Q: The target is an AAA family ATPase from Massilia, possibly just one domain of it: MTLVCLLGRHGSGKSTIGADLVPHGFQHTSVGVLRRLAKASQFPVDVPAALMMAMRRERAGSPMSALTAQKLVDHAAASPKAVLDGFPSSVEHLALLPAHTVFCVVWTPAKLRLQRLKHRSDTTKRVWTPGLHSEREATLPVLLWTLRRTRRCIFVSNSSTPRDAVIKMLEKLGAT

The starting design is a 63-residue minibinder: MSRRERQIARLRRIIRGYEAWLRFVEDLKANSTSGENIAFYAWFIEQLRDLIRDLKADLRALE

Backbone model:
Amino acid sequence: MTLVCLLGRHGSGKSTIGADLVPHGFQHTSVGVLRRLAKASQFPVDVPAALMMAMRRERAGSPMSALTAQKLVDHAAASPKAVLDGFPSSVEHLALLPAHTVFCVVWTPAKLRLQRLKHRSDTTKRVWTPGLHSEREATLPVLLWTLRRTRRCIFVSNSSTPRDAVIKMLEKLGAT
Amino acid sequence: MSRRERQIARLRRIIRGYEAWLRFVEDLKANSTSGENIAFYAWFIEQLRDLIRDLKADLRALE
């Protein structure tokens, strides 16, 4: 059983990489997508209703509760290969993840990341709110600092194409 | 204190903390003899700078 958590700032391409892993046999679970679907009461058939109901109760701008986080991890761990996008988002979540979890840190130069965020905002009109998104990302450096010393981390640049990033990620997963 | 003022105060505290952390990591990099650690610190410094820049932009938008 393989469990990968994608870490990175908004605009780094995490969700695209997660989606591009699906042809390689990964179940992709995006917390951002699940939060939006749960708020709209649109429960995917392949996601447990109990998880969707727990997600609907989650407060925006706060780390996921331990109860909901456990349901999320249980859902991911039920698949032979899984990738979580948008979790963990705090140090307290790390204890819920199996010891063999691999943390894939996706990064992109700031200029390209901001271009991607602007494009997404222009097409959706609801993606990025100043203050709220940056503040939520304030835990990311703490997570990375902790994880580098305690867990298996692989680093992948998404500065060219998401396909190139996926190929590099799969190579690093196989090499260790 | 209004909701906006509380958010401004919180952002200022977060920014100050990250600026202090940035200085700490810059010192670690300057004193490191491990090439692997130097590369990680340089990358991490860049991530902190990017985040601080965005937090300051958010703060300016609220002020």

How does it sit?

A: Its two helices lie across a mostly helical face of the target. Aromatic and aliphatic side chains gather around the target's Pro141 and Trp145, while binder Arg10 forms a salt bridge with target Glu135, and binder Asp54 with target Arg9 and Arg113. All structures and effects here are predicted by a model and may not reflect real binding.

Q: The first variant combines Q47H and D58L in the second helix. Gln47 has no steady contact, and Asp58 rests on the target's Gly131. What is the predicted effect on affinity?

A: It decreases. His47 reaches the target's Arg9, Leu140 and Leu144, while Leu58 only grazes Gly131 and Glu135. Leucine may suit that polar loop poorly, but either edit could be responsible.

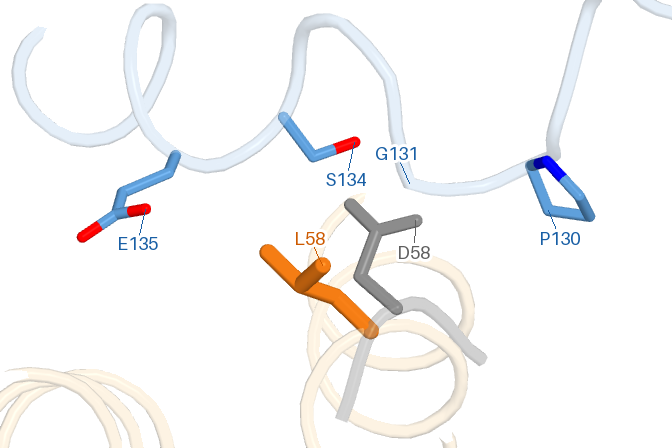
D58L near target Pro130, Gly131, Ser134 and Glu135, with the old side chain gray, the new one orange and target residues blue. Dashes in these pictures mark polar contacts in a single prediction; the description keeps to bonds found in a majority of the models.

Q: Trp21, in the first helix, lies against the target's Pro141, Val142 and Trp145. With W21Y, would the modelled complex be more or less stable?

A: Much less stable, with no reliable pose. Tyrosine keeps an aromatic ring, but its hydroxyl may be unwelcome on this nonpolar patch.

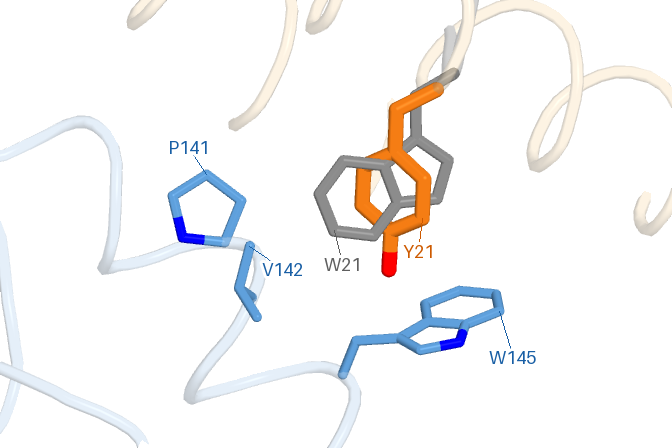
W21Y laid onto the earlier design's pose, with target Pro141, Val142 and Trp145.

Q: L48P replaces a leucine that touches the target's Pro141 from the middle of the second helix. Is this variant a stronger or weaker binder than the parent sequence?

A: Far weaker, by prediction, and its placement is uncertain. Proline cannot donate a backbone hydrogen bond and probably disrupts the helix.

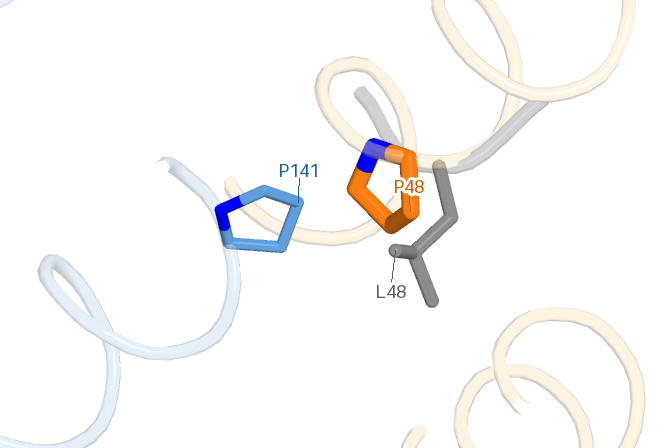
L48P beside target Pro141.

Q: Asp50, on the same helix, only brushes the target's Arg9 and Ala110. Is D50S favourable or unfavourable for binding?

A: It is predicted to be unfavourable, and the pose becomes doubtful. Such light contacts explain little, though the negative charge may help at a distance, with the target's Arg9 and Arg113 nearby.

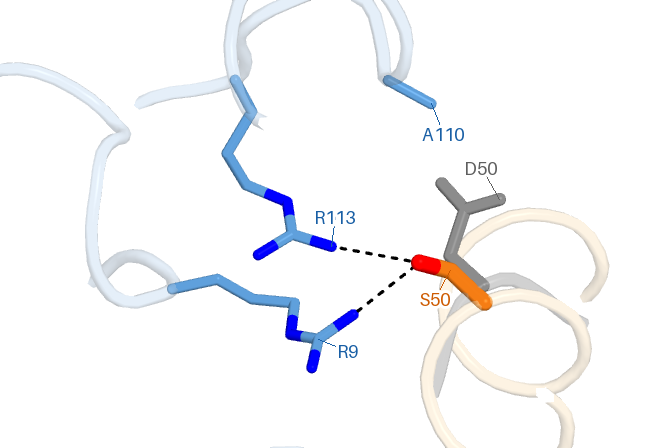
D50S with target Arg9, Ala110 and Arg113.

Q: Gln7, early in the first helix, hardly reaches the target's Glu135. Would Q7H help or hurt?

A: It is expected to help. His7 hydrogen bonds to Glu135, and binder Leu55 now touches that glutamate too. The ring likely presents a well-placed donor to the carboxylate. Q7H joins the parent sequence.

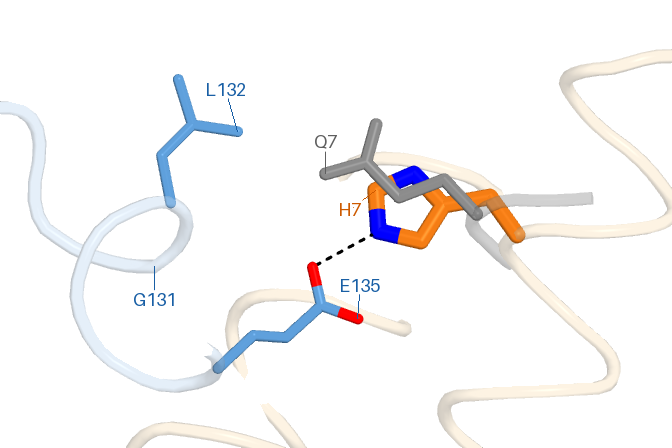
Q7H with target Gly131, Leu132 and Glu135.

Q: Phe40, in the second helix, sits against the target's Trp145, Arg148 and Phe155. What's the predicted binding outcome of F40I?

A: A large reduction, without a trustworthy pose. A branched aliphatic side chain probably cannot replace a flat ring among aromatic neighbours and an arginine.

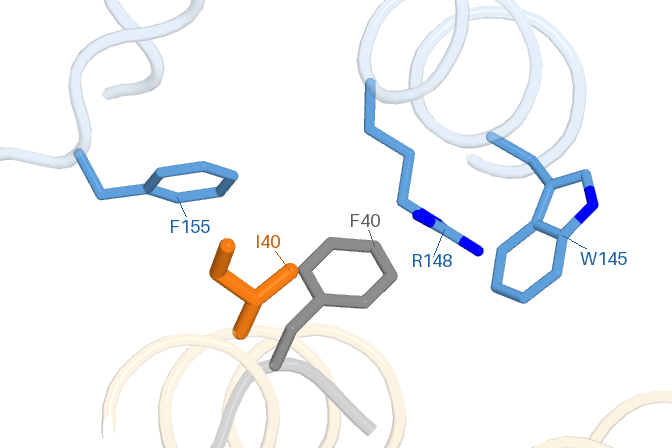
F40I with target Trp145, Arg148 and Phe155.

Q: Leu51, further along, leans on the target's Pro141. How does L51N affect computed affinity?

A: Affinity falls sharply, and the binder has no dependable position. A polar amide likely pays a price for shedding water against proline's nonpolar ring.

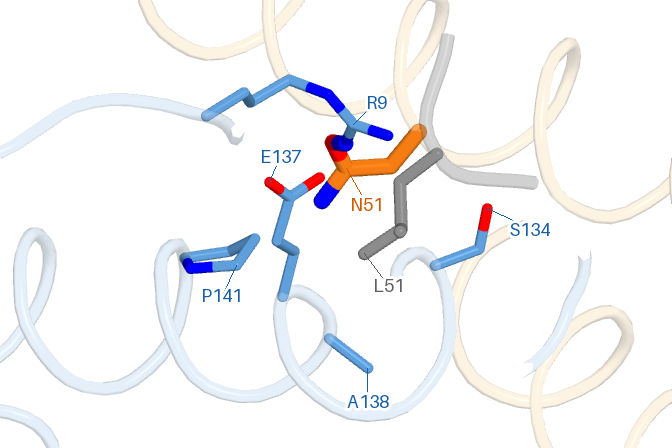
L51N with target Arg9, Ser134, Glu137, Ala138 and Pro141.

Q: Tyr18, in the first helix, hydrogen bonds to the backbone of the target's Ala138 and contacts both Ala138 and Pro141. Would Y18H make the complex more or less stable?

A: More stable, in the model. His18 keeps the hydrogen bond and the packing on Ala138, but leaves Pro141. Binder Ile14 gains contact with target Glu135, and binder Leu51 with target Arg9, so the smaller ring may let the helices settle better. Y18H is carried forward alongside Q7H.

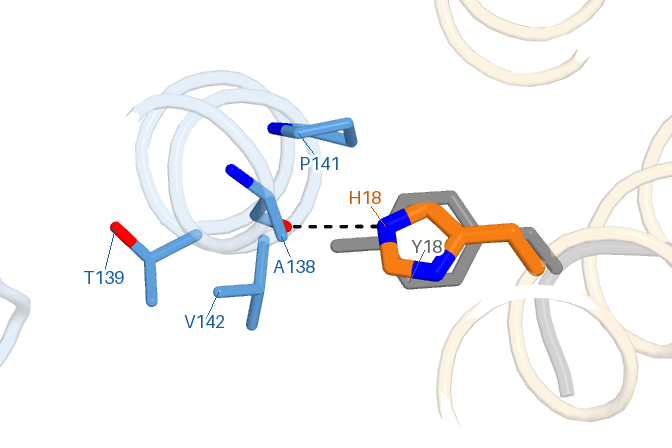
Y18H with target Ala138, Thr139, Pro141 and Val142.

Q: Asn37, near the start of the second helix, hydrogen bonds to the target's Arg148. Is the N37D variant stronger or weaker than the parent sequence?

A: Neither; it is predicted to bind equivalently. Asp37 forms a salt bridge with Arg148, but water may screen the charges enough to cancel any advantage. Asn37 stays.

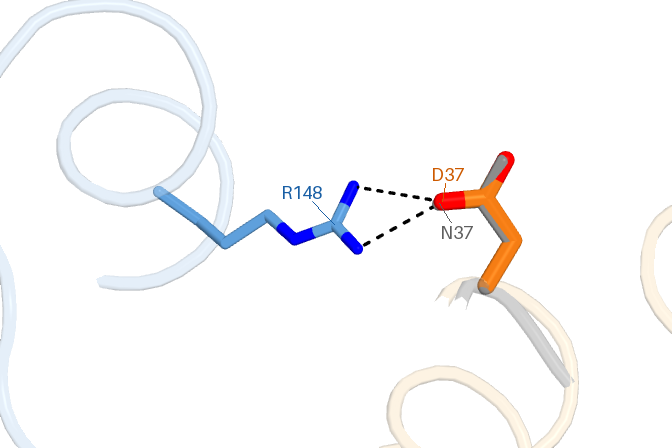
N37D beside target Arg148.

Q: Leu11, in the first helix, rests against the target's Glu135. Is L11N favourable or unfavourable in the prediction?

A: It looks neutral and is not kept. Asn11 only skims Gly131 and Glu135, while binder Asp58 trades its contacts with target Leu132 for others at Pro130, Gly131 and Ser134. Leucine's packing here seems dispensable.

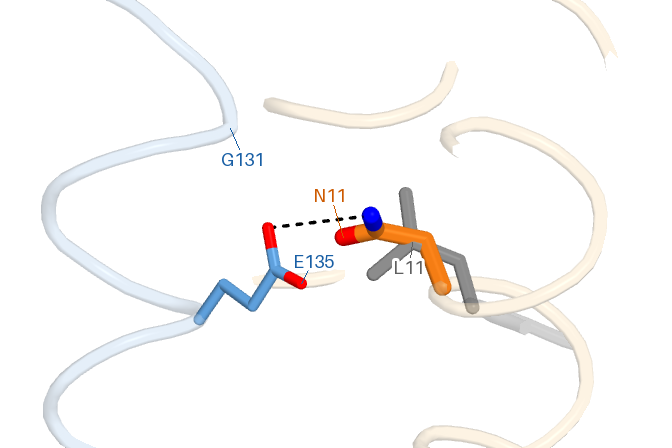
L11N with target Gly131 and Glu135.

Q: In the second helix, Phe44 covers the target's Pro141 and Trp145, and Arg53 lies close to the like-charged target Arg113. Would F44N with R53M help or hurt?

A: The pair is predicted to hurt badly, leaving the pose unresolved. Methionine should relieve the repulsion, so replacing a nonpolar ring with a small amide is the likelier cause, though the edits are not separated.

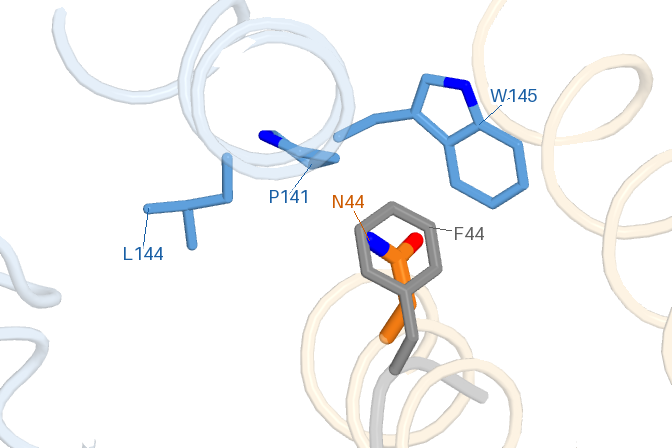
F44N with target Pro141, Leu144 and Trp145.

Q: Phe40 contacts the target's Trp145, Arg148 and Phe155. Asp58 lies along target Gly131 and Leu132, hydrogen bonding to the backbone there and at Ser134 and Glu135. What's the expected outcome of F40W with D58S?

A: No meaningful shift, so neither is kept. Trp40 holds Trp145 and Arg148 but loses Phe155, and Ser58 hydrogen bonds to Ser134 and the Gly131 backbone. Another aromatic at 40 and another small polar residue at 58 seem acceptable, though their effects could offset each other.

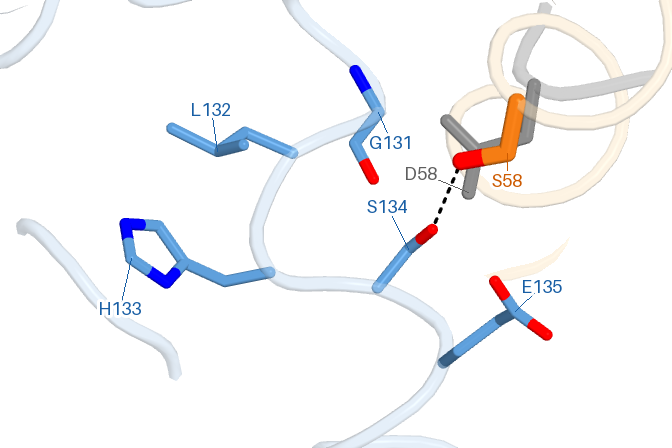
D58S with target Gly131, Leu132, His133, Ser134 and Glu135.

Q: F40L alone puts leucine where the ring meets the target's Trp145, Arg148 and Phe155. What happens to predicted affinity?

A: It drops steeply, and no convincing pose emerges. Leucine and isoleucine are both hydrophobic, so the site seems to need an aromatic face as well.

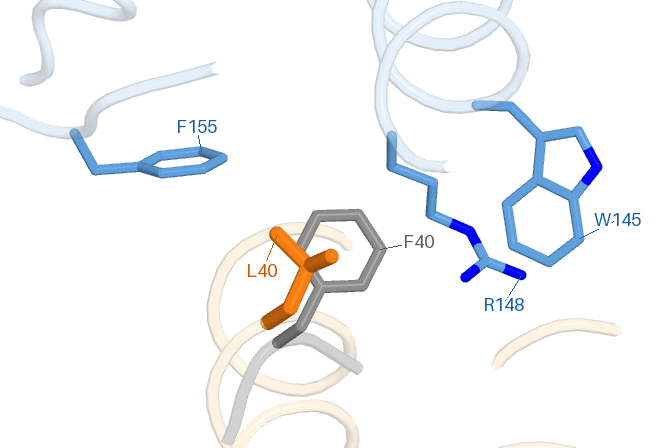
F40L with target Trp145, Arg148 and Phe155.

Q: F44L changes the ring lying over the target's Pro141 and Trp145. Is the complex more or less stable?

A: It is computed to be much less stable. Leu44 still touches both, though binder Val25 loses Trp145. The contacts hardly explain so large a drop; leucine may fill the space less snugly than a ring.

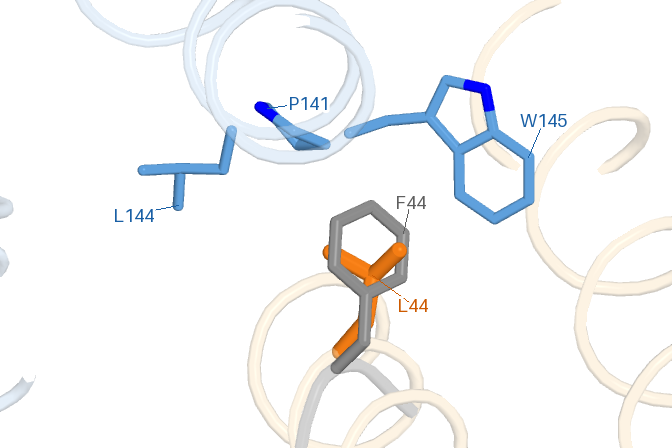
F44L with target Pro141, Leu144 and Trp145.

Q: Another variant pairs F40L with Q47A. Phe40 meets the target's Trp145, Arg148 and Phe155, while Gln47 just grazes its Trp107. Stronger or weaker than the parent sequence?

A: A far weaker predicted binder, with an uncertain pose. F40L does similar damage alone, so this shows only that Q47A does not rescue it.

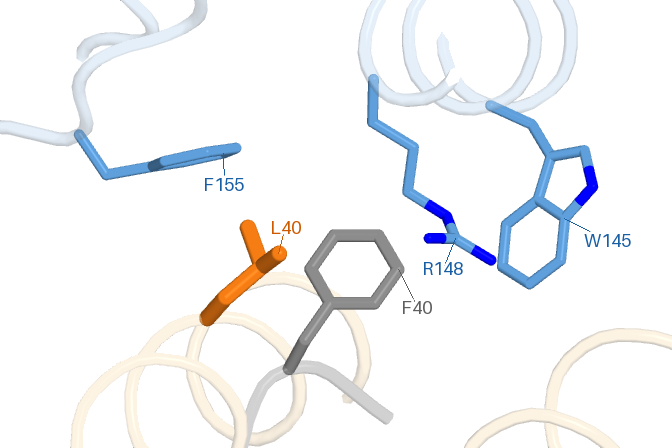
F40L, from the paired variant, with target Trp145, Arg148 and Phe155.

Q: Is F44I, again replacing the ring on the target's Pro141 and Trp145, favourable or unfavourable?

A: Strongly unfavourable, in the model. The pose shifts and Ile44 has no lasting contact. Binder Ile14, Asn37 and Leu51 lose target Glu135, Arg148 and Arg9, respectively. Phenylalanine's shape likely helps seat the whole binder.

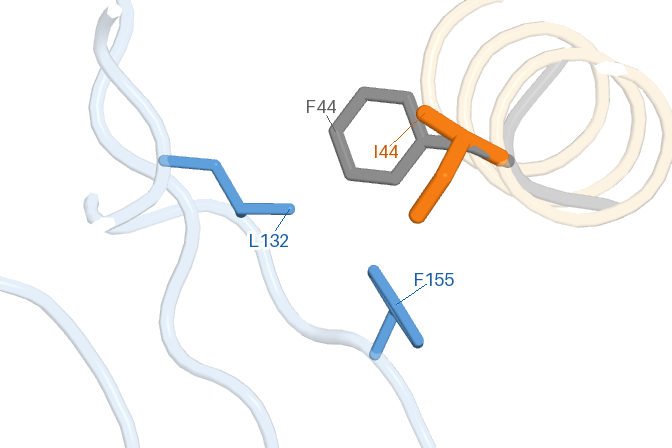
F44I, with the old binder laid onto the new pose, and target Leu132 and Phe155.

Q: Ala61, near the binder's C-terminus, lightly touches the target's Leu132. Would A61V help or hurt predicted binding?

A: Neither, really. Val61 makes no steady contact, and binder Asp58 stops packing against Leu132. This position is probably too peripheral for extra bulk to matter. Ala61 stays.

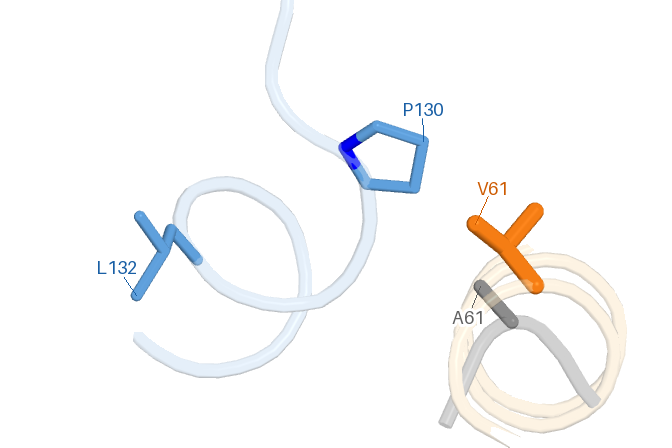
A61V with target Pro130 and Leu132.

Q: Asp54, in the second helix, forms salt bridges with the target's Arg9 and Arg113. What's the computed outcome of D54E?

A: No real change, so Asp54 remains. Glu54 keeps both bridges, while binder Leu51 loses Arg9 and binder Asp58 shifts from target Leu132 toward Gly131. The flexible arginines can presumably accommodate either length of acid.

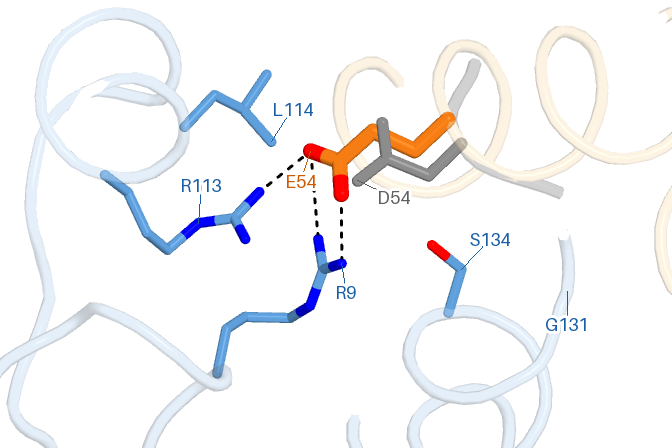
D54E with target Arg9, Arg113, Leu114, Gly131 and Ser134.

Q: Trp21 contacts the target's Pro141, Val142 and Trp145, while Ser32, in the loop between the binder's helices, has no steady partner. How does W21F with S32E affect affinity?

A: Predicted affinity increases, and both edits are kept. Phe21 retains the same partners, binder His18 now reaches Pro141, and binder Phe24 reaches Trp145. Glu32 makes no lasting contact. A compact ring without tyrosine's hydroxyl may let its neighbours close in, but neither edit is tested alone.

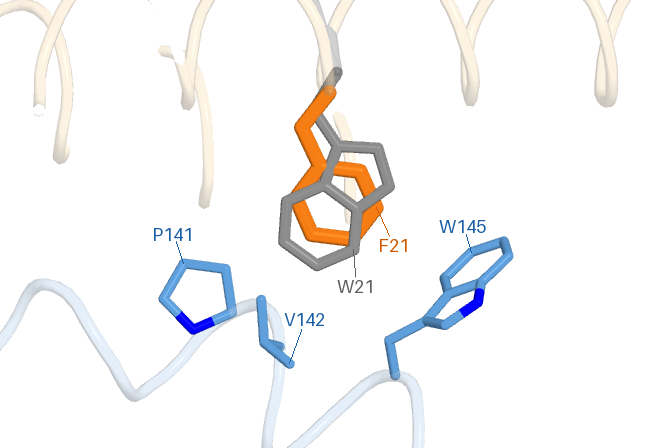
W21F with target Pro141, Val142 and Trp145.

Q: Which design is best overall?

A: That last variant, carrying Q7H, Y18H, W21F and S32E. It is predicted to bind far better than the start, with a confidently modelled interface.

Its sequence is: MSRRERHIARLRRIIRGHEAFLRFVEDLKANETSGENIAFYAWFIEQLRDLIRDLKADLRALE

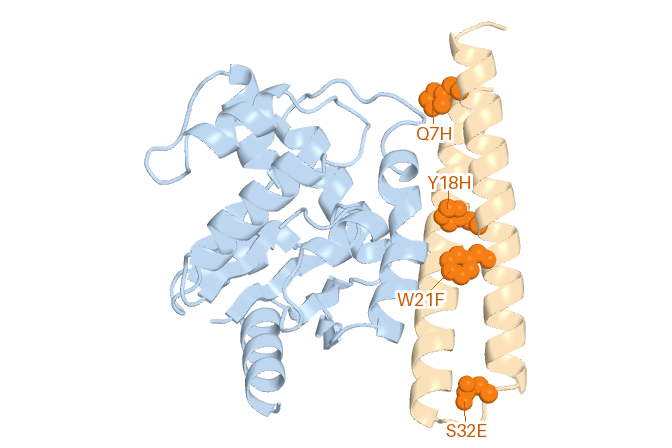
The final complex, with the target pale blue, the binder pale orange and the side chains that differ from the start as orange spheres.

Q: What does this target want from a binder?

A: The predictions favour a nonpolar core around the target's Pro141 and Trp145. That means phenylalanine at binder position 44, an aromatic at 40, a ring without a hydroxyl at 21, and leucines at 48 and 51. Binder Trp43, never varied, extends this core to target Val105, Trp107 and Phe155.

Around the core, they favour polar partners: His7 and Arg10 for the target's Glu135, His18 for its Ala138 backbone, asparagine or aspartate at 37 for its Arg148, and an acid at 54 for its Arg9 and Arg113. Asp50 is worth keeping, and a small polar residue appears to suit 58. Positions 11 and 61 look more forgiving.

They argue against aliphatic replacements at 40 or 44, tyrosine at 21, asparagine in the core, and proline in the middle of the second helix.